User: The target is a YCII-related domain-containing protein from Corynebacterium.

Target sequence: MTYFAVLYTYNPDSEKVAEVRTVHREFIANLHAEGKIVGSGPFVDGDGGALIVIKLEEGSNLVDAETLMNNDPFHVENVLDNRVIRSWNPVTKDF

Starting binder: SEEEVDAFLARGGRLSYLLLLTIFNRMRTSIAQNVPPEERKKAVREQLAKLIEKARKHSSKEDYDRFIAYLKNFPQ

Co-folded model of the target and the binder:
Amino acid sequence: MTYFAVLYTYNPDSEKVAEVRTVHREFIANLHAEGKIVGSGPFVDGDGGALIVIKLEEGSNLVDAETLMNNDPFHVENVLDNRVIRSWNPVTKDF
Amino acid sequence: SEEEVDAFLARGGRLSYLLLLTIFNRMRTSIAQNVPPEERKKAVREQLAKLIEKARKHSSKEDYDRFIAYLKNFPQ
């Protein structure tokens, strides 16, 4: 398995983010049903944003992760202030 | 569900772009949970064809075109 951390930045008070959130969650639910989600959720510190940790087949690269996440309604609708995707090695994990 | 969508449309409901994405992703989730991996591509294609036809009849041109553009970026 190859893992990627997806970090979203968005305004927690954005009406556009709130408008798209349901569709985004359906997209994440689909990835989870396909076995591609380790964990996903918003930060709860009041600054907005989210962490999504995905898992792809061994040999997957950053372009594969980007291609997959380009289909996220949050990305498609341009409601994010920033997106960072990084390869991640879970050296210590409980999953 | 398909029944809920059909009832909504029968009452004159319209399919917005975001609603189409919601229906599409729920359909894919249901297929991932209930259909063997080797049959999923066919099942998605069959159900998506039905959804596209509903969109043609019940969406604005703008919403339909956005939905089609979204689908073109989606991997097989």
């Amino acid at each position: 398995m190859t893992y990627f951390a997806v970090l979203y930045t968005y305004n927690p008070d954005s009406e556009k983010v709130a408008e798209v959130r349901t569709v985004h969650r359906e997209f994440i639910a689909n990835l989870h049903a396909e076995g591609k989600i380790v964990g996903s959720g918003p930060f709860v510190d009041g600054d907005g944003g989210a962490l999504i940790v995905i898992k792809l087949e061994e040999g997957s690269n950053l372009v594969d992760a980007e291609t997959l996440m380009n289909n996220d309604p949050f990305h498609v609708e341009n409601v994010l202030d920033n997106r960072v995707i990084r390869s991640w090695n879970p050296v210590t994990k409980d999953f | 569900s398909e029944e809920e969508v059909d009832a909504f449309l029968a009452r004159g409901g319209r399919l917005s772009y975001l609603l189409l994405l919601t229906i599409f992703n729920r359909m894919r989730t249901s297929i991932a949970q209930n259909v063997p991996p080797e049959e999923r591509k066919k099942a998605v294609r069959e159900q998506l064809a039905k959804l596209i036809e509903k969109a043609r009849k019940h969406s604005s041109k703008e919403d339909y075109d956005r939905f089609i553009a979204y689908l073109k970026n989606f991997p097989q």

Expert: All structures and binding effects here are inferred by computation rather than observed.

User: Might the binder's Y17D/T29S variant be expected to bind more poorly?

Expert: Yes, poorer binding is expected. In binder helix 2, Y17 packs against and hydrogen-bonds to target E77, while T29 hydrogen-bonds to target N30's backbone. The variant has no reliable pose. Aspartate may repel E77, but the two changes cannot be separated here.

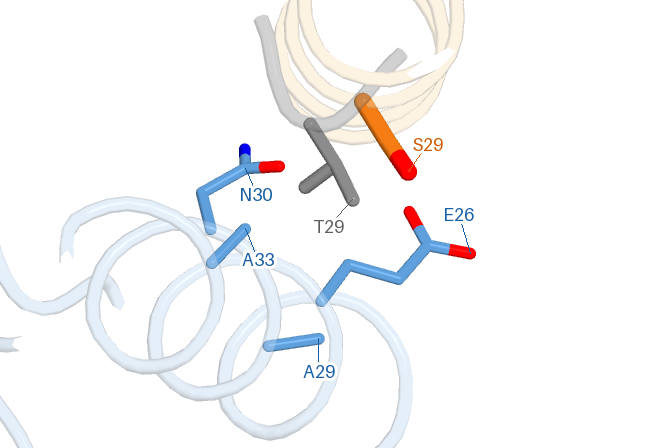
T29S near target E26, A29, N30 and A33, with the old side chain gray, the new one orange and target residues blue. The close-ups each come from a single predicted structure, whose polar contacts are dashed; the text goes by what most predictions agree on, which may be fewer bonds.

User: Is T22D/N25R likely to be harmful to binding?

Expert: Yes, likely harmful. Both helix 2 residues originally lie against target E26, and N25 also meets target F27. Again, no dependable pose emerges. An acid beside E26, or a charged arginine against an aromatic ring, could be responsible.

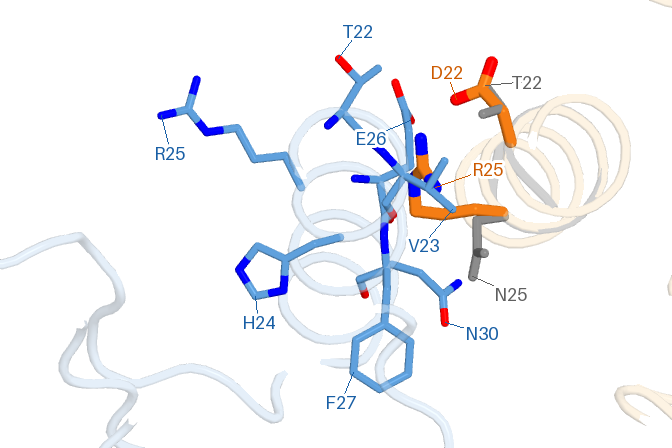
T22D/N25R laid onto the earlier pose, near target V23, E26, F27 and N30.

User: What does N25F/T29S do to affinity?

Expert: It raises predicted affinity greatly and becomes the running best. F25 keeps asparagine's contacts and extends to target V23, N30 and P73, plausibly filling a largely hydrophobic patch. S29 retains the backbone hydrogen bond and adds another to N30, though binder Y17 and R28 lose some contacts. Neither change earns sole credit, but serine's presence here casts suspicion on Y17D in the first step.

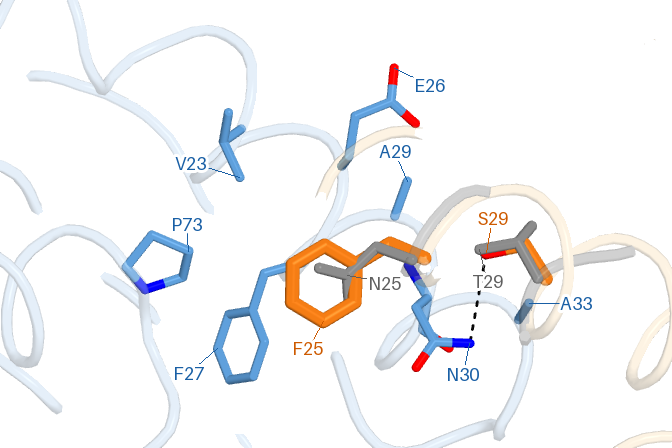
N25F/T29S with target V23, E26, F27, N30 and P73.

User: Would K42R disrupt binding?

Expert: No, predicted binding looks undisturbed. Neither side chain at this helix 3 position makes lasting contact with the target. The running best keeps lysine.

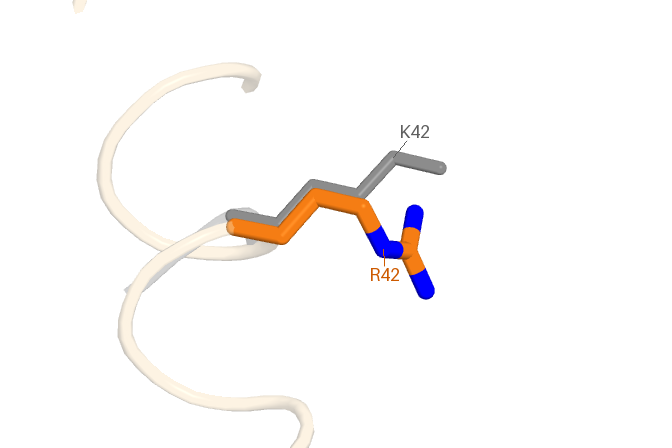
K42R, with no target residue close enough to draw.

User: Might F25Y/R66T be expected to bind more poorly?

Expert: Yes, much poorer binding is expected. Y25 loses target V23 and P73, perhaps because its hydroxyl suits that nonpolar patch badly. In helix 4, T66 gives up arginine's salt bridge to target E77. Either loss could matter.

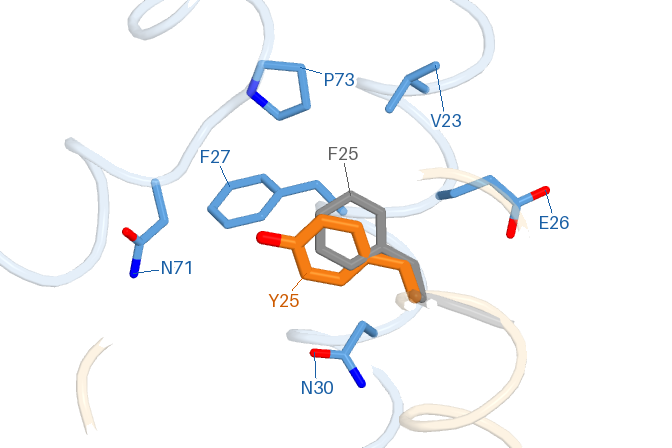
F25Y with target V23, E26, F27, N30 and P73.

User: Is R26H/A32N likely to be harmful?

Expert: Yes, likely harmful. R26, in helix 2, forms a salt bridge with target E26, which the shorter, mostly uncharged histidine only grazes. Further along, N32 rests on target A33 as alanine does, but binder S29 loses a hydrogen bond to target N30. The missing charge pair is a plausible cause.

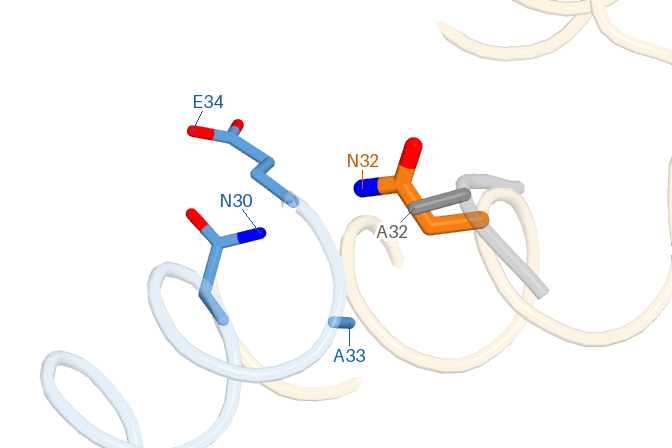
A32N beside target N30, A33 and E34.

User: What does A32T do to affinity?

Expert: Nothing meaningful; predicted affinity holds steady. Threonine sits against target A33 just as alanine does, suggesting room for a little more bulk without any reward. Alanine stays.

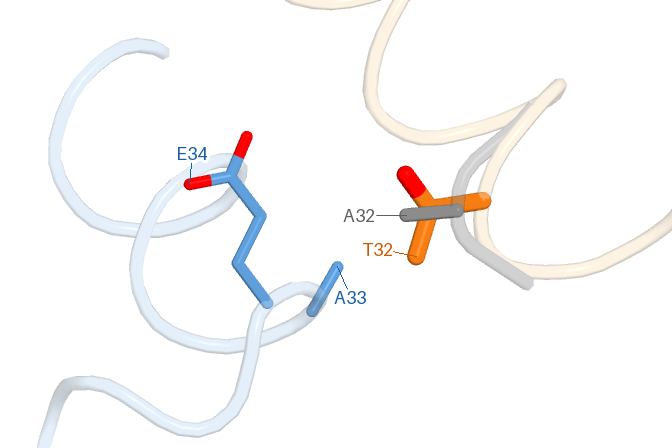
A32T beside target A33 and E34.

User: Would K61P disrupt binding?

Expert: No, modelled binding looks undisturbed. Proline can strain a helix, but this helix 4 position has no stable target contact before or after. The change is not kept.

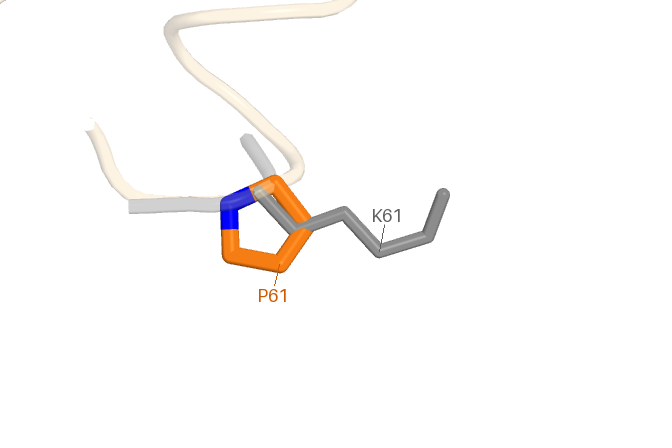
K61P, with no target residue within drawing range.

User: Might P75N be expected to bind more poorly?

Expert: No; it is predicted to bind better and joins the running best. In the binder's terminal loop, proline only brushes target N71. N75 packs against target T67 and makes a backbone hydrogen bond to N71. Replacing proline frees a backbone NH and loosens the loop, which may allow the closer fit.

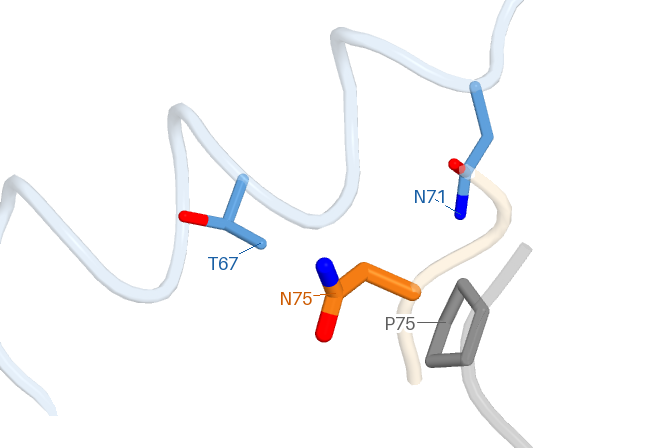
P75N with target T67 and N71.

User: Is L18M/Y70L likely to be harmful?

Expert: Yes, likely harmful. In helix 2, M18 preserves leucine's contact with target V23. In helix 4, L70 loses tyrosine's hydrogen bond to target N71's backbone and most of its packing on target V76. That makes Y70L the likelier cause, despite new hydrogen bonds from binder N75.

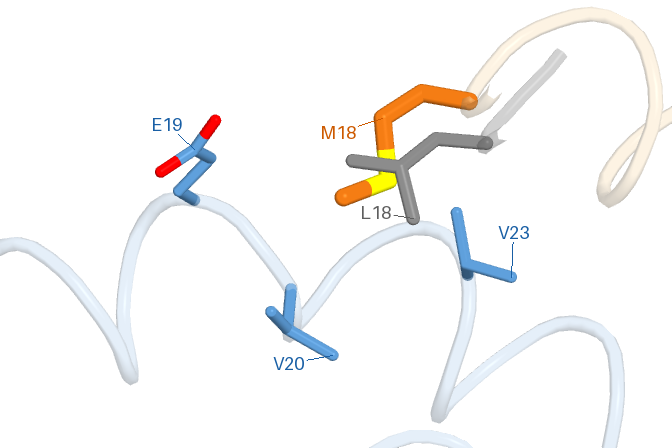
L18M near target E19, V20 and V23.

User: What does R26Y/R28Y do to affinity?

Expert: It lowers predicted affinity sharply. These helix 2 arginines form salt bridges with target E26 and E34, respectively, and both bridges vanish. Y26 hardly reaches E26, while Y28 packs on target N30 without arginine's hydrogen bond. This acidic stretch seems to prefer positive partners.

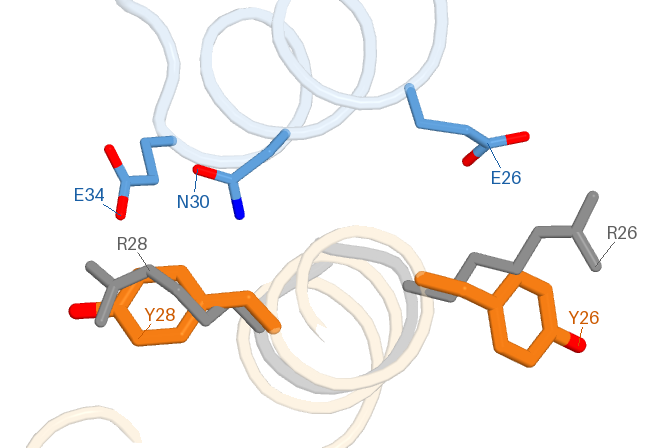
R26Y/R28Y with target E26, N30 and E34.

User: Would L21Y/R28I disrupt binding?

Expert: Yes, binding is severely disrupted in the prediction. Y21, in helix 2, keeps leucine's contact with target V23, reaches target P73 and hydrogen-bonds to target E77. However, I28 loses the hydrogen bond to target N30 and the bridge to target E34. Binder S29 and A32 also lose contacts, and R66 approaches the like-charged target K16, suggesting an unfavorable shift.

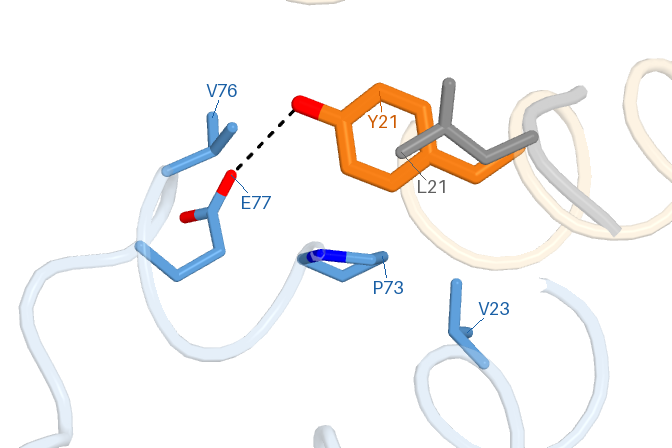
L21Y with target V23, P73, V76 and E77.

User: Might L18F/K42R be expected to bind more poorly?

Expert: No; better binding is expected, and both changes enter the running best. Where leucine meets only target V23, F18 spreads across target E19, V20, V23 and E77, although binder R28 and S29 each lose a hydrogen bond to target N30. R42 remains out of contact and looked neutral alone, so the broad ring probably supplies the gain.

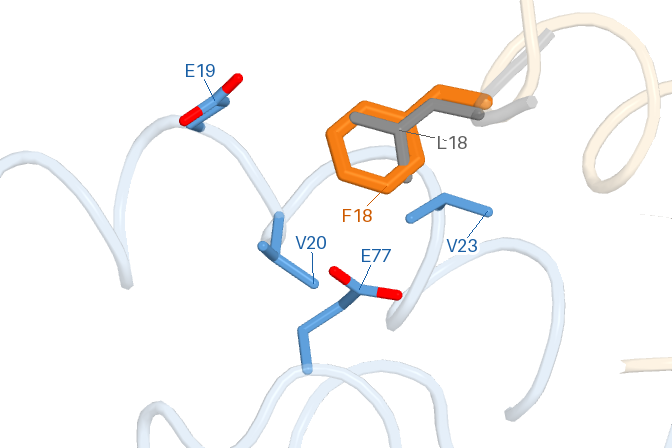
L18F with target E19, V20, V23 and E77.

User: Is L21Y alone likely to be harmful?

Expert: Yes, likely harmful. Tyrosine again adds packing on target P73 and a hydrogen bond to target E77, but binder F25 loses target V23. The larger ring may crowd its neighbor, so extra contacts need not mean a better fit.

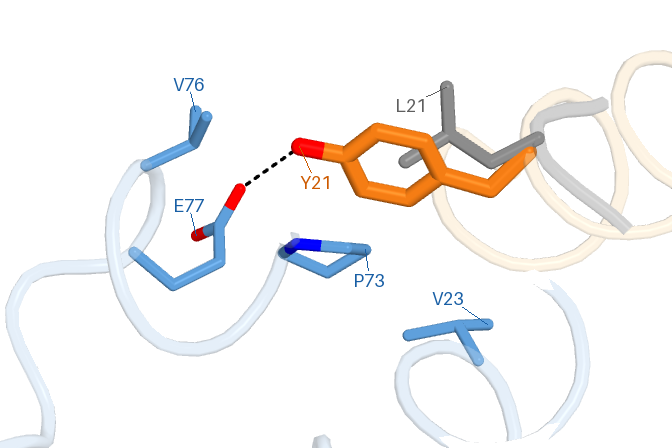
L21Y near target V23, P73, V76 and E77.

User: What does Y17K/F25H do to affinity?

Expert: It lowers predicted affinity greatly, leaving no trustworthy pose. The changes replace the tyrosine bonded to target E77 and the phenylalanine covering target V23, E26, F27 and P73. Histidine's smaller, polar ring may cover that patch poorly, though Y17K could also contribute.

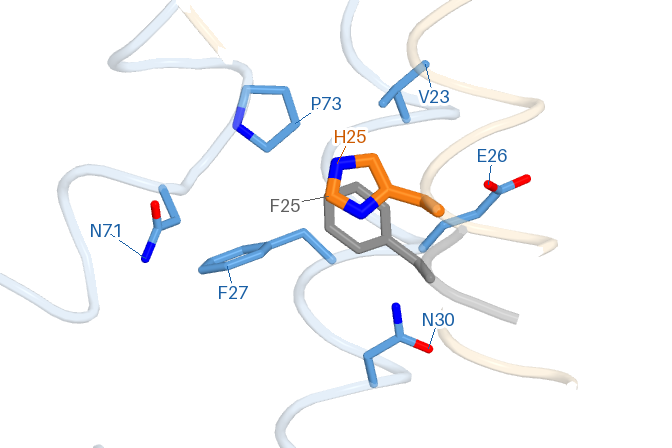
F25H with target V23, E26, F27 and P73.

User: Would R26Y/S29L disrupt binding?

Expert: Yes, the predicted disruption is large. Y26 hydrogen-bonds to target E26 but cannot form a salt bridge. L29 trades serine's hydrogen bond to target N30 for packing on target A29. Binder F18, T22 and A32 lose contacts while F25 and R28 gain some with N30, hinting that the added bulk displaces helix 2.

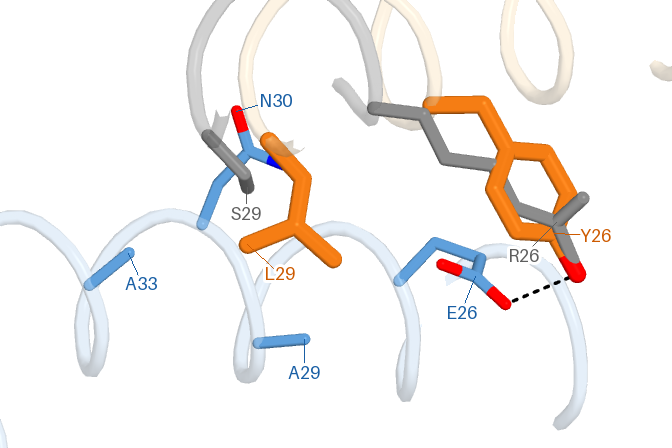
R26Y/S29L with target E26, A29, N30 and A33.

User: Might A32R/R66Y be expected to bind more poorly?

Expert: Yes, poorer binding is expected. A32 nestles against target A33 and E34, whereas R32 finds no lasting partner, even with that acid available. Y66 forfeits the salt bridge to target E77. Either change could account for the decline.

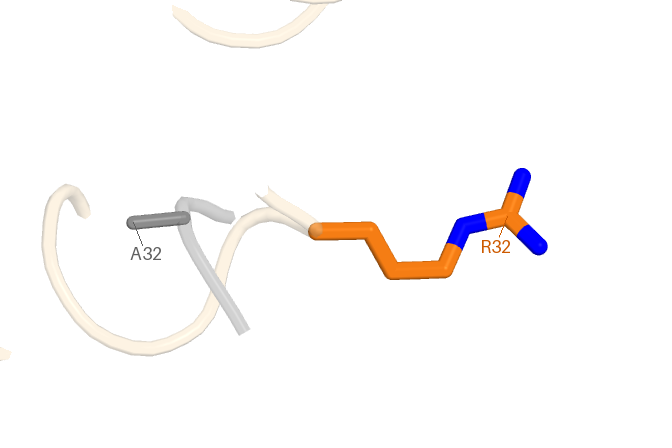
A32R, with the old binder laid onto the new pose and no target residue close enough to draw.

User: Which design is best overall?

Expert: The one carrying L18F/N25F/T29S/K42R/P75N. It is predicted to bind far better than the start, with a confidently modelled interface.

Final binder: SEEEVDAFLARGGRLSYFLLLTIFFRMRSSIAQNVPPEERKRAVREQLAKLIEKARKHSSKEDYDRFIAYLKNFNQ

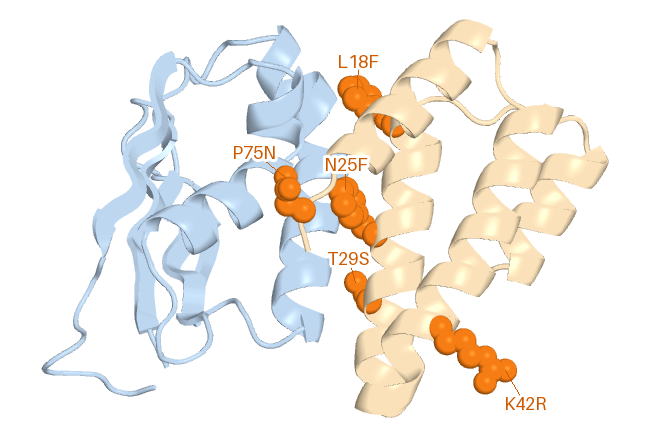
The final complex, with the target pale blue, the binder pale orange and side chains that differ from the start as orange spheres.

User: What does this target want from a binder?

Expert: The predictions favor a hydrophobic center on binder helix 2: phenylalanine at 18 over target V20 and V23, phenylalanine at 25 over target V23, F27 and P73, and a modest leucine at 21 between them.

Around it, they favor arginines at binder 26, 28 and 66, paired with target E26, E34 and E77. Binder Y17 hydrogen-bonds to E77, and T22 rests on E26. Small side chains suit binder 29 and 32, with serine bonding to target N30 and alanine or threonine against target A33. Binder Y70, F74 and N75 hold the area around target N71, while positions 42 and 61 tolerate the changes tried.

The predictions argue against tyrosine at binder 21. Less certainly, since these changes came in pairs, they also disfavor acids facing the target's glutamates, polar rings at 25, bulk at 29 or 32, and losing Y70 or the salt-bridging arginines.